# Nanobody variants against a Mycolicibacterium ribosomal-protein-alanine acetyltransferase

Target sequence: MGWVDPPTEAEVAELLDATVDAVVTGDAALLVAEVDGQPAGFAYWRRYARPTHRPHADVEKVAVDPRWQGLGIGRLLMQGLIRAATESHVEVLTLDLRADNKRAARLYESLDFKRYGVLERFVAVGELRYDKLFYALDLRRLP

Starting nanobody, numbered sequentially along the chain: EVQLVESGGGLVQAGGSLRLSCVASGIIPDDDFLAWYRQPPGNERDWVATIVLDITFYADSVKGRFTVSRDNAKNTLYLQMNSLEPEDTATYYCWDSDDDIWGQGTLVTVSS

The predicted pose of the binder on its target:
């Protein structure tokens, strides 16, 4: 029986035999996903350095080992980041990505991140140009 | 694209030590996964150790004997291998998670 709807966090963890651990400070959270004791991905946020933006944090990296991509590890990491942000009293999480990364955009939207901006042709790779998308999750509005 | 070059391999007696180096051609972000893998003769490539944001992870078979580290000023990843055993004989590769980049490998031979 294949999955018709997106898998839940529990379904992903069971299928991959994956665990997620967190290291949280007052200014940052790092989550690491492991498969068979091997690190398979990580994600982290940091609070903004500017004093007037300190209640908020930016998701600076979400990385999944290419050998395990497409298997839901990114979702597990993001769910853990959001939980860590809530527990740390972060008010807004922000992130940005290259517009051609449609899988990541769909993941973030499924977690209630809302797109708030686009910088057209902002990311330069040699002669290529890509749009940059900006998303936010307002944790003050979650139940 | 960053290129990775391993060095420091060689022949060593059981119980000995070696330090492997992996030099990058450019700056590698602190938040990339940097790892060592090894491929024993006639076998598949196995994970050895990983470093990300100065947090380190080790395969059970090397814990307590191997140490992974990085020197950002030199764009270099290291693997300090102590108490070497004949089963550590392999070609050792370094790997960067961004774009799945591999080095060409350095051979370590541990004699009985």
């Amino acid at each position: 029986m294949g999955w018709v709807d997106p898998p839940t966090e529990a379904e992903v963890a069971e299928l991959l035999d994956a665990t997620v651990d967190a290291v949280v400070t007052g200014d940052a959270a790092l989550l690491v996903a492991e498969v068979d004791g091997q690190p398979a991905g990580f994600a982290y946020w940091r609070r903004y350095a500017r004093p007037t933006h300190r209640p908020h944090a930016d998701v600076e990296k979400v990385a999944v080992d290419p050998r395990w991509q497409g298997l839901g590890i990114g979702r597990l990491l993001m769910q853990g980041l959001i939980r860590a942000a809530t527990e740390s009293h972060v008010e807004v999480l922000t992130l940005d990505l290259r517009a051609d990364n449609k899988r990541a955009a769909r993941l973030y939207e499924s977690l209630d991140f809302k797109r708030y901006g686009v910088l057209e042709r902002f990311v330069a790779v040699g002669e290529l140009r890509y749009d940059k998308l900006f998303y936010a999750l307002d944790l003050r509005r979650l139940p | 694209e960053v290129q990775l070059v391993e060095s420091g391999g060689g022949l060593v007696q059981a119980g000995g030590s070696l330090r492997l180096s992996c030099v990058a051609s450019g700056i590698i972000p602190d938040d990339d996964f940097l790892a060592w893998y090894r491929q024993p003769p006639g076998n598949e490539r196995d994970w050895v150790a990983t470093i990300v944001l100065d947090i380190t992870f080790y395969a059970d078979s090397v814990k307590g004997r191997f140490t992974v580290s990085r020197d950002n000023a030199k764009n270099t990843l290291y693997l300090q291998m102590n108490s070497l055993e004949p089963e550590d004989t392999a070609t050792y590769y370094c790997w960067d998670s961004d774009d799945d980049i591999w080095g060409q490998g350095t051979l370590v031979t541990v004699s009985s």

All structures and binding effects here were computed rather than measured, and the predictions may be mistaken.

## CDR2 and CDR3 against the target's strands and loop

With V52W, the nanobody was predicted to grip the target about as well as the starting design did. The valine, in CDR2, had made no lasting contact, whereas tryptophan reached the target's strand residues L30 and F42. An aromatic ring suits such nonpolar neighbors, but the contacts do not explain why it brought no gain. The starting design remained the incumbent, the design on which each new variant was built and against which it was judged.

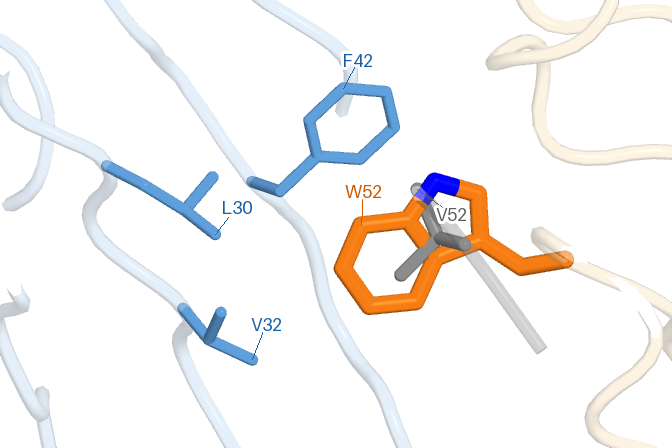
V52W beside target residues L30, V32 and F42, with the old side chain in gray, the new one in orange and the target's residues in blue. These views use one predicted model apiece and draw its polar contacts as dashes; the discussion ignores those that don't recur across predictions.

With F57V/D100M, predicted binding came out weaker than for the incumbent. In the binder, F57 of CDR2 had rested against the target's V32, and D100 of CDR3 against its loop residue P66. The variant could not be placed reliably on the target, so its new contacts were unknown. The shorter valine may have lost the reach of the ring, but either replacement could have been responsible, and neither was kept.

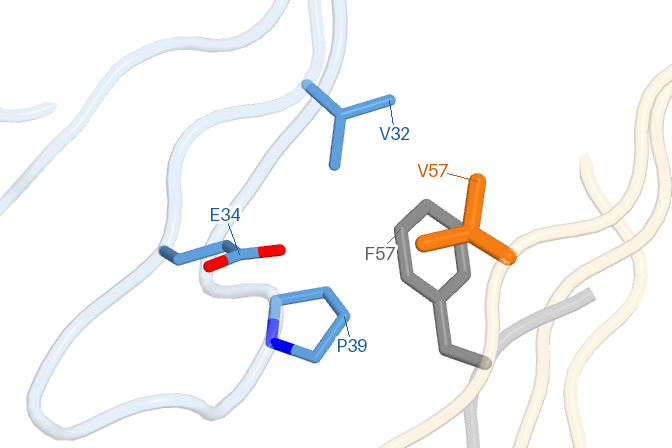
F57V, shown with target residues V32, E34 and P39.

After I55P, modelled binding moved neither up nor down. The CDR2 isoleucine had only grazed the target's L30, and proline made no persistent contact, while the binder's F33 picked up the target's A63. Position 55 apparently contributed little in this pose, and even the backbone restriction of proline was tolerated. The incumbent kept I55.

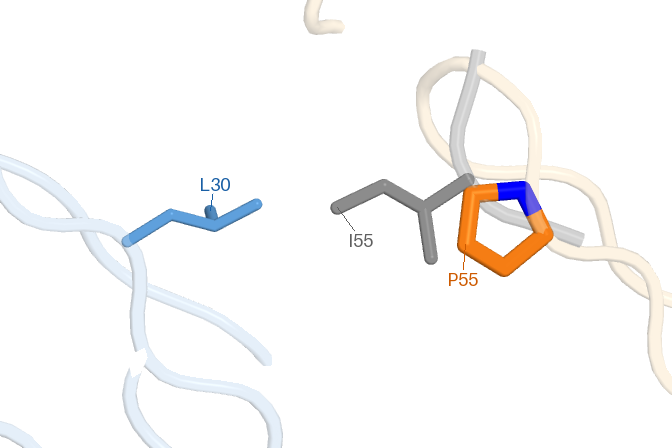
I55P, shown with target residue L30.

Predicted binding with F57R/D100S worsened. The replacements removed the binder side chains that had touched the target's V32 and P66, and no dependable pose emerged. A charged arginine is a plausible misfit beside valine, although its effect could not be separated from that of the serine. Both were dropped.

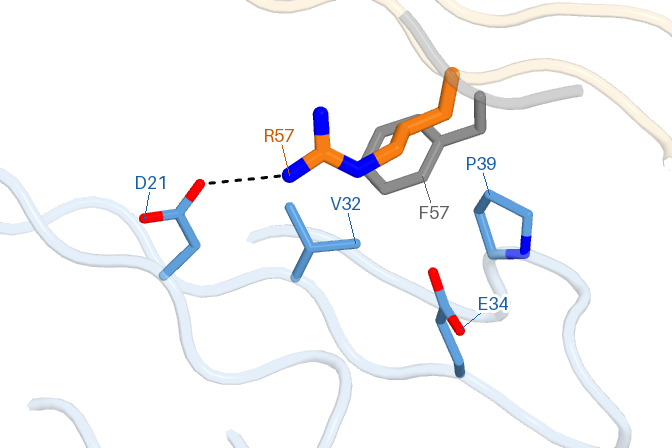
F57R, shown with target residues D21, V32, E34 and P39.

The F57Y/D100V variant was a stronger predicted binder than the incumbent. The pose shifted, and the ring at binder position 57 moved from the target's V32 to P39, while V100 gave up the contact that aspartate had made with P66. Elsewhere, the binder's F33 gained the target's D65, its framework residue W47 gained R67, and its L53 gained F42. Tyrosine keeps a flat face that suits proline and adds a hydroxyl that tolerates polar surroundings. The benefit may have come from the reseating as a whole, and it could not be assigned to either replacement. This variant became the incumbent.

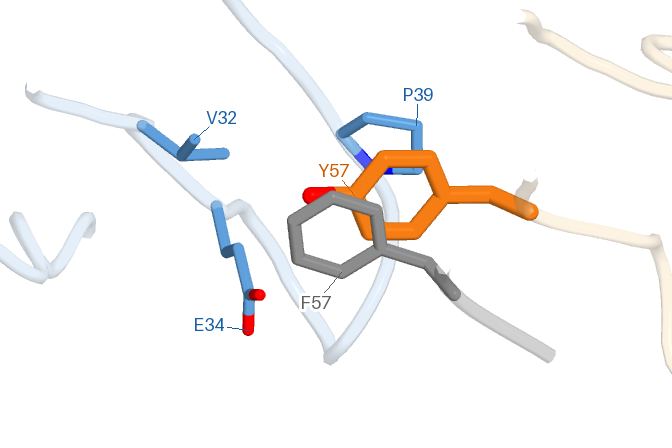
F57Y, shown with target residues V32, E34 and P39.

## CDR1 and CDR2 along K61, P39 and G41

With D32H, the binder was expected to hold the target less well. D32, in CDR1, had formed a salt bridge with the target's K61, and the histidine variant had no trustworthy pose. Histidine cannot supply the negative charge that pairs with lysine, so loss of the bridge was the likely cause. D32 stayed.

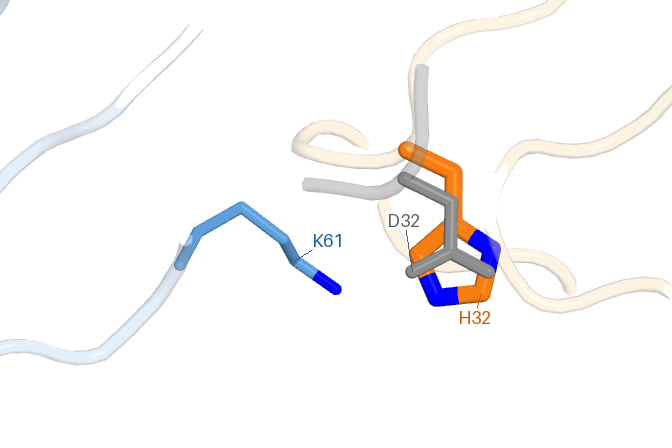
D32H, shown with target residue K61.

With Y57R, computed binding came out far weaker than for the incumbent. The tyrosine had lain against the target's P39, and with arginine the complex could not be modelled with confidence. This time arginine was the only change, which supported the earlier suspicion about it. A flexible, charged chain was probably a poor substitute for a ring on this partly nonpolar patch, even with the target's acidic E34 nearby. Y57 was retained.

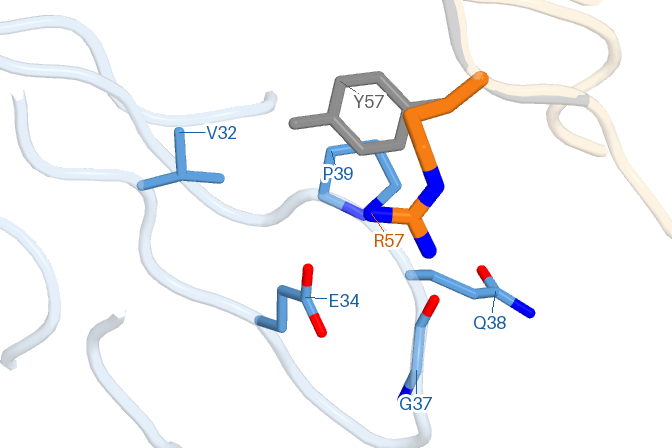
Y57R, with the variant laid onto the earlier design's pose, shown with target residues V32, E34, G37, Q38 and P39.

After F33E, predicted binding moved sharply downward. The CDR1 phenylalanine had covered the target's P39, G41, F42 and D65, and the glutamate variant yielded no reliable placement. A carboxylate there would presumably have had to shed water against a largely nonpolar surface while sitting near the like charge of D65. The replacement was discarded.

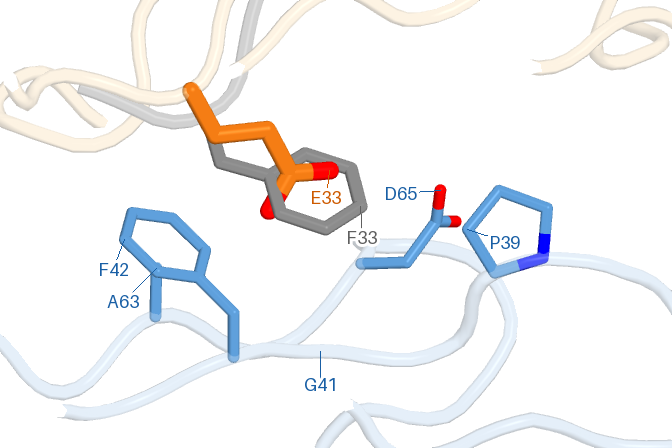
F33E, shown with target residues P39, G41, F42, A63 and D65.

Modelled binding with F33M improved greatly. Methionine kept the contacts with the target's P39 and G41, reached A63, and no longer touched F42 or D65. Glycine and alanine leave a shallow hollow on a strand surface, and a slim, flexible, nonpolar chain may have settled into it more comfortably than a rigid ring. As the sole change, M33 could take the credit, and it was carried forward in the new incumbent.

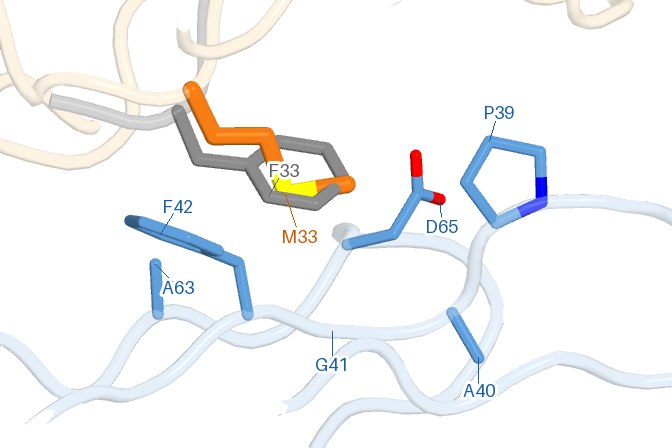
F33M, shown with target residues P39, A40, G41, F42, A63 and D65.

The M33W/Y57I variant was a much weaker predicted binder than the incumbent. Tryptophan spread beyond the methionine's footprint to the target's A40, F42, V64 and D65, while I57 touched V32 in place of P39. Meanwhile, the binder's Y37 and W47 lost their packing against the target's R67, and its T50 lost P39. The bulky ring may have propped the surfaces apart, though the loss of tyrosine could also have done the damage. Neither replacement was adopted, despite the wider footprint at position 33.

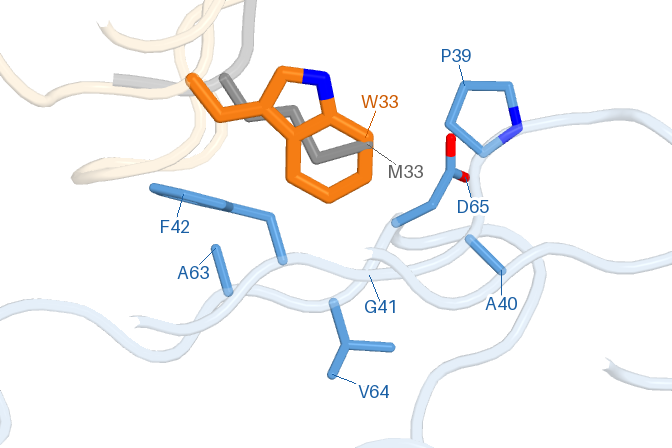
M33W, shown with target residues P39, A40, G41, F42, A63, V64 and D65.

## CDR3 at the D65–P66 loop

With W95F, the binder's predicted grip on the target weakened. W95, in CDR3, had leaned on the target's D65 and P66, and the smaller ring kept only P66. The pose shifted: the binder's M33 lost the target's P39 and G41, while its Y57 gained V32 and E34. The binder's D31 also gained a backbone hydrogen bond with K61 and moved away from the like-charged E60. Those gains evidently fell short, perhaps because M33 had been drawn out of its seat. W95 stayed.

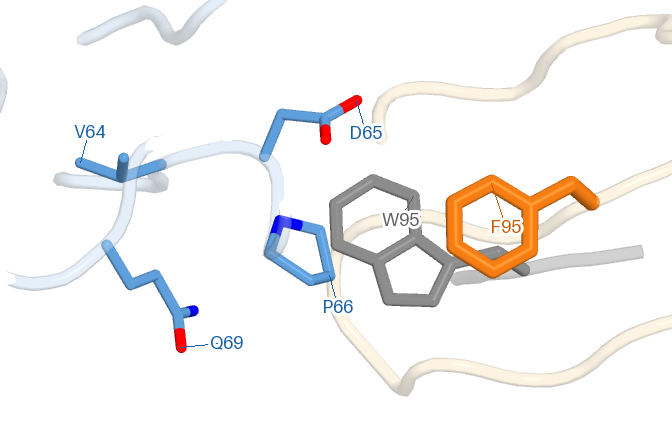
W95F, shown with target residues V64, D65, P66 and Q69.

With Y57L/W95M, predicted binding came out about equal to the incumbent's. Leucine touched the target's V32 as well as P39, whereas M95 only brushed D65 and R67. In the shifted pose, the binder's M33 traded the target's A63 for F42, its L53 gained Y44, and its Y37 lost a hydrogen bond to D65. The binder's D31 again escaped E60 and formed a backbone hydrogen bond with K61. Gains along the strands may have balanced losses at the loop. Neither aromatic residue was therefore indispensable in this combination, but the tie left the incumbent in place.

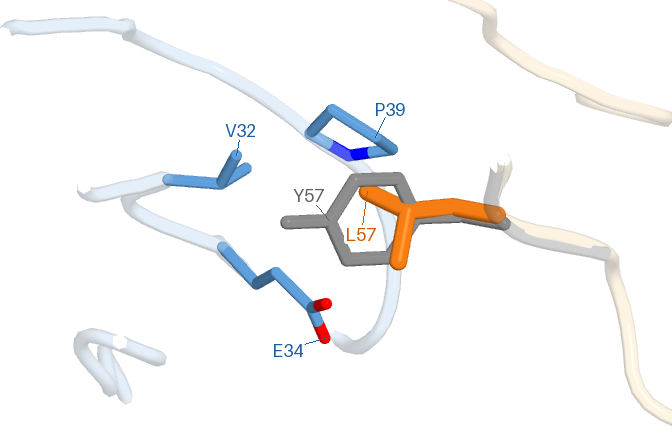
Y57L, with the old binder laid onto the new pose, shown with target residues V32, E34 and P39.

## CDR2 around F42, Y44 and P39

After V52F/V100D, modelled binding moved upward. In the incumbent, the binder's V52 had touched only the target's F42, and phenylalanine extended this to L30, Y44 and K61. The restored D100 lightly contacted P66 and Q69, where valine had made no regular contact. The binder's M33 gained the target's F42 and D65 but lost P39, and its I55 took over from L53 against F42.

A phenyl ring fitting among leucine, aromatic rings and the nonpolar stem of lysine was an attractive explanation, though the aspartate's share was not isolated. Tryptophan at 52 had brought no gain in the starting design, so bulk alone did not seem sufficient. Both replacements entered the new incumbent.

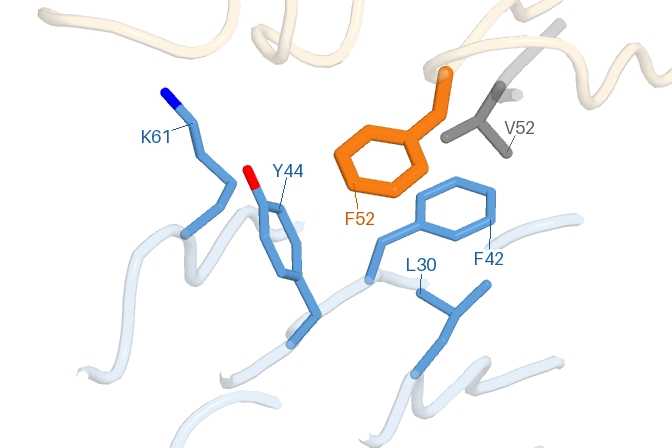
V52F, shown with target residues L30, F42, Y44 and K61.

Predicted binding with F52D/Y57F worsened greatly, and the binder adopted a different pose. D52 touched and hydrogen-bonded to the target's Y44 but lost L30, F42 and K61. In the incumbent, the binder's Y57 had by now been hydrogen-bonding to the target's E34 and lying against E34, P39 and F42; F57 instead landed on A28, A29, L30 and Y44. Putting a charge on the nonpolar patch and removing the tyrosine hydroxyl could each have unseated CDR2. Both replacements were set aside.

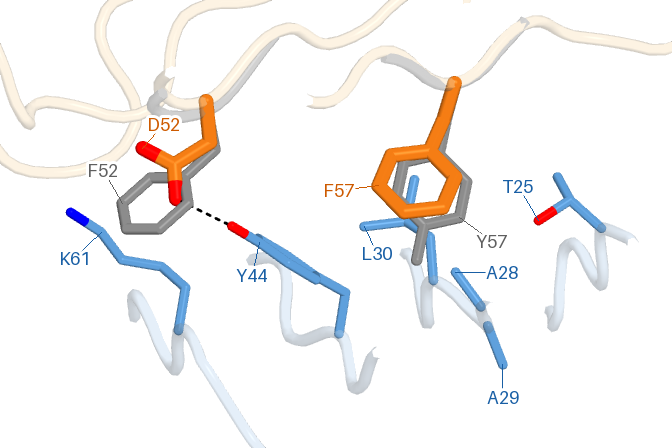
F52D/Y57F, with the old binder laid onto the new pose, shown with target residues T25, A28, A29, L30, Y44 and K61.

The P29L/T50R variant was a far weaker predicted binder than the incumbent. Neither proline nor leucine at CDR1 position 29 made sustained contact. In CDR2, T50 had rested on the target's P39, whereas arginine stretched out to hydrogen-bond with Q38, form a salt bridge with D65 and lie against W68, at the price of approaching the positive R67. The binder's D31 moved away from the target's E60 but lost its hydrogen bond and packing with Y44. Repulsion and crowding at position 50 may have outweighed the new bonds, or removing proline may have loosened CDR1. The incumbent was unchanged.

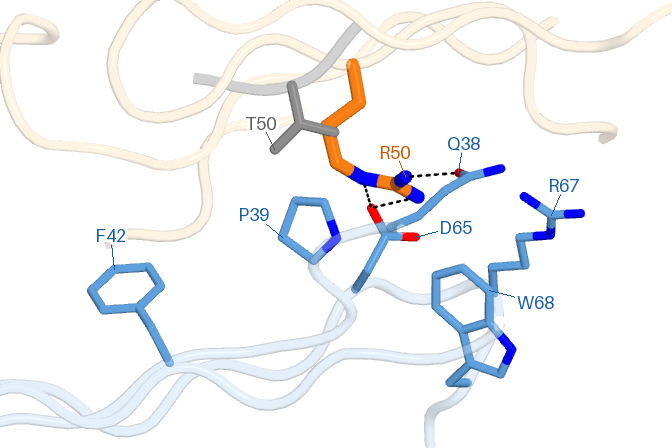
T50R, shown with target residues Q38, P39, F42, D65, R67 and W68.

## The resulting interface

The best design overall was the V52F/V100D variant, which differed from the start by F33M/V52F/F57Y, position 100 having returned to aspartate. It was predicted to bind far better than the starting nanobody, with a confidently modelled interface.

Final sequence: EVQLVESGGGLVQAGGSLRLSCVASGIIPDDDMLAWYRQPPGNERDWVATIFLDITYYADSVKGRFTVSRDNAKNTLYLQMNSLEPEDTATYYCWDSDDDIWGQGTLVTVSS

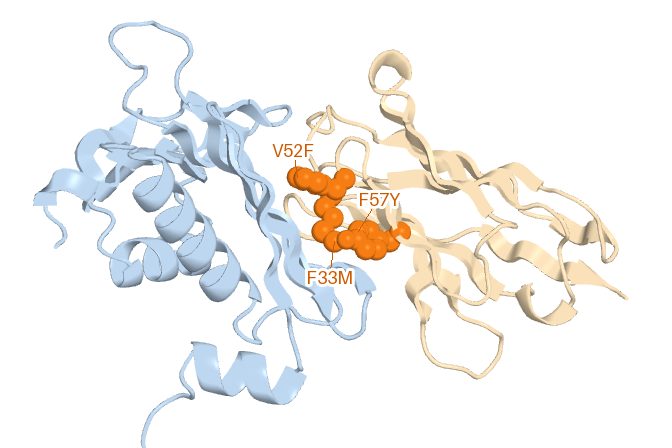
The whole final complex, with the target in pale blue, the binder in pale orange and the side chains that differ from the start as orange spheres.

## What the target wants from a binder

The predictions favored nonpolar side chains of the right shape across the target's strands. The clearest case was flexible methionine at binder position 33, over the target's G41, F42 and A63. Phenylalanine at 52 covered the target's L30, F42, Y44 and K61, and tyrosine at 57 lay against P39 and F42 while hydrogen-bonding to E34. Both arrived in paired replacements, so their individual value was less certain, and leucine was tolerated at 57 alongside M95.

Around this core, the predictions favored acidic residues facing the target's K61. The binder's D32 was supported by a single replacement, while D31, which also hydrogen-bonded to the target's Y44, was never varied. At the target's D65–R67 loop, tryptophan was preferred to phenylalanine at binder position 95. The binder's Y37, W47 and W102 also engaged that loop, and its D99 paired with the target's R98, but none of these was tested.

The predictions argued against glutamate at binder position 33, arginine at 57 and histidine at 32. On the weaker evidence of paired replacements, they also disfavored tryptophan at 33, aspartate at 52 and arginine at 50. Added contacts were a poor guide on their own, and the predictions tended to favor side chains that fitted without pulling the rest of the binder off the target.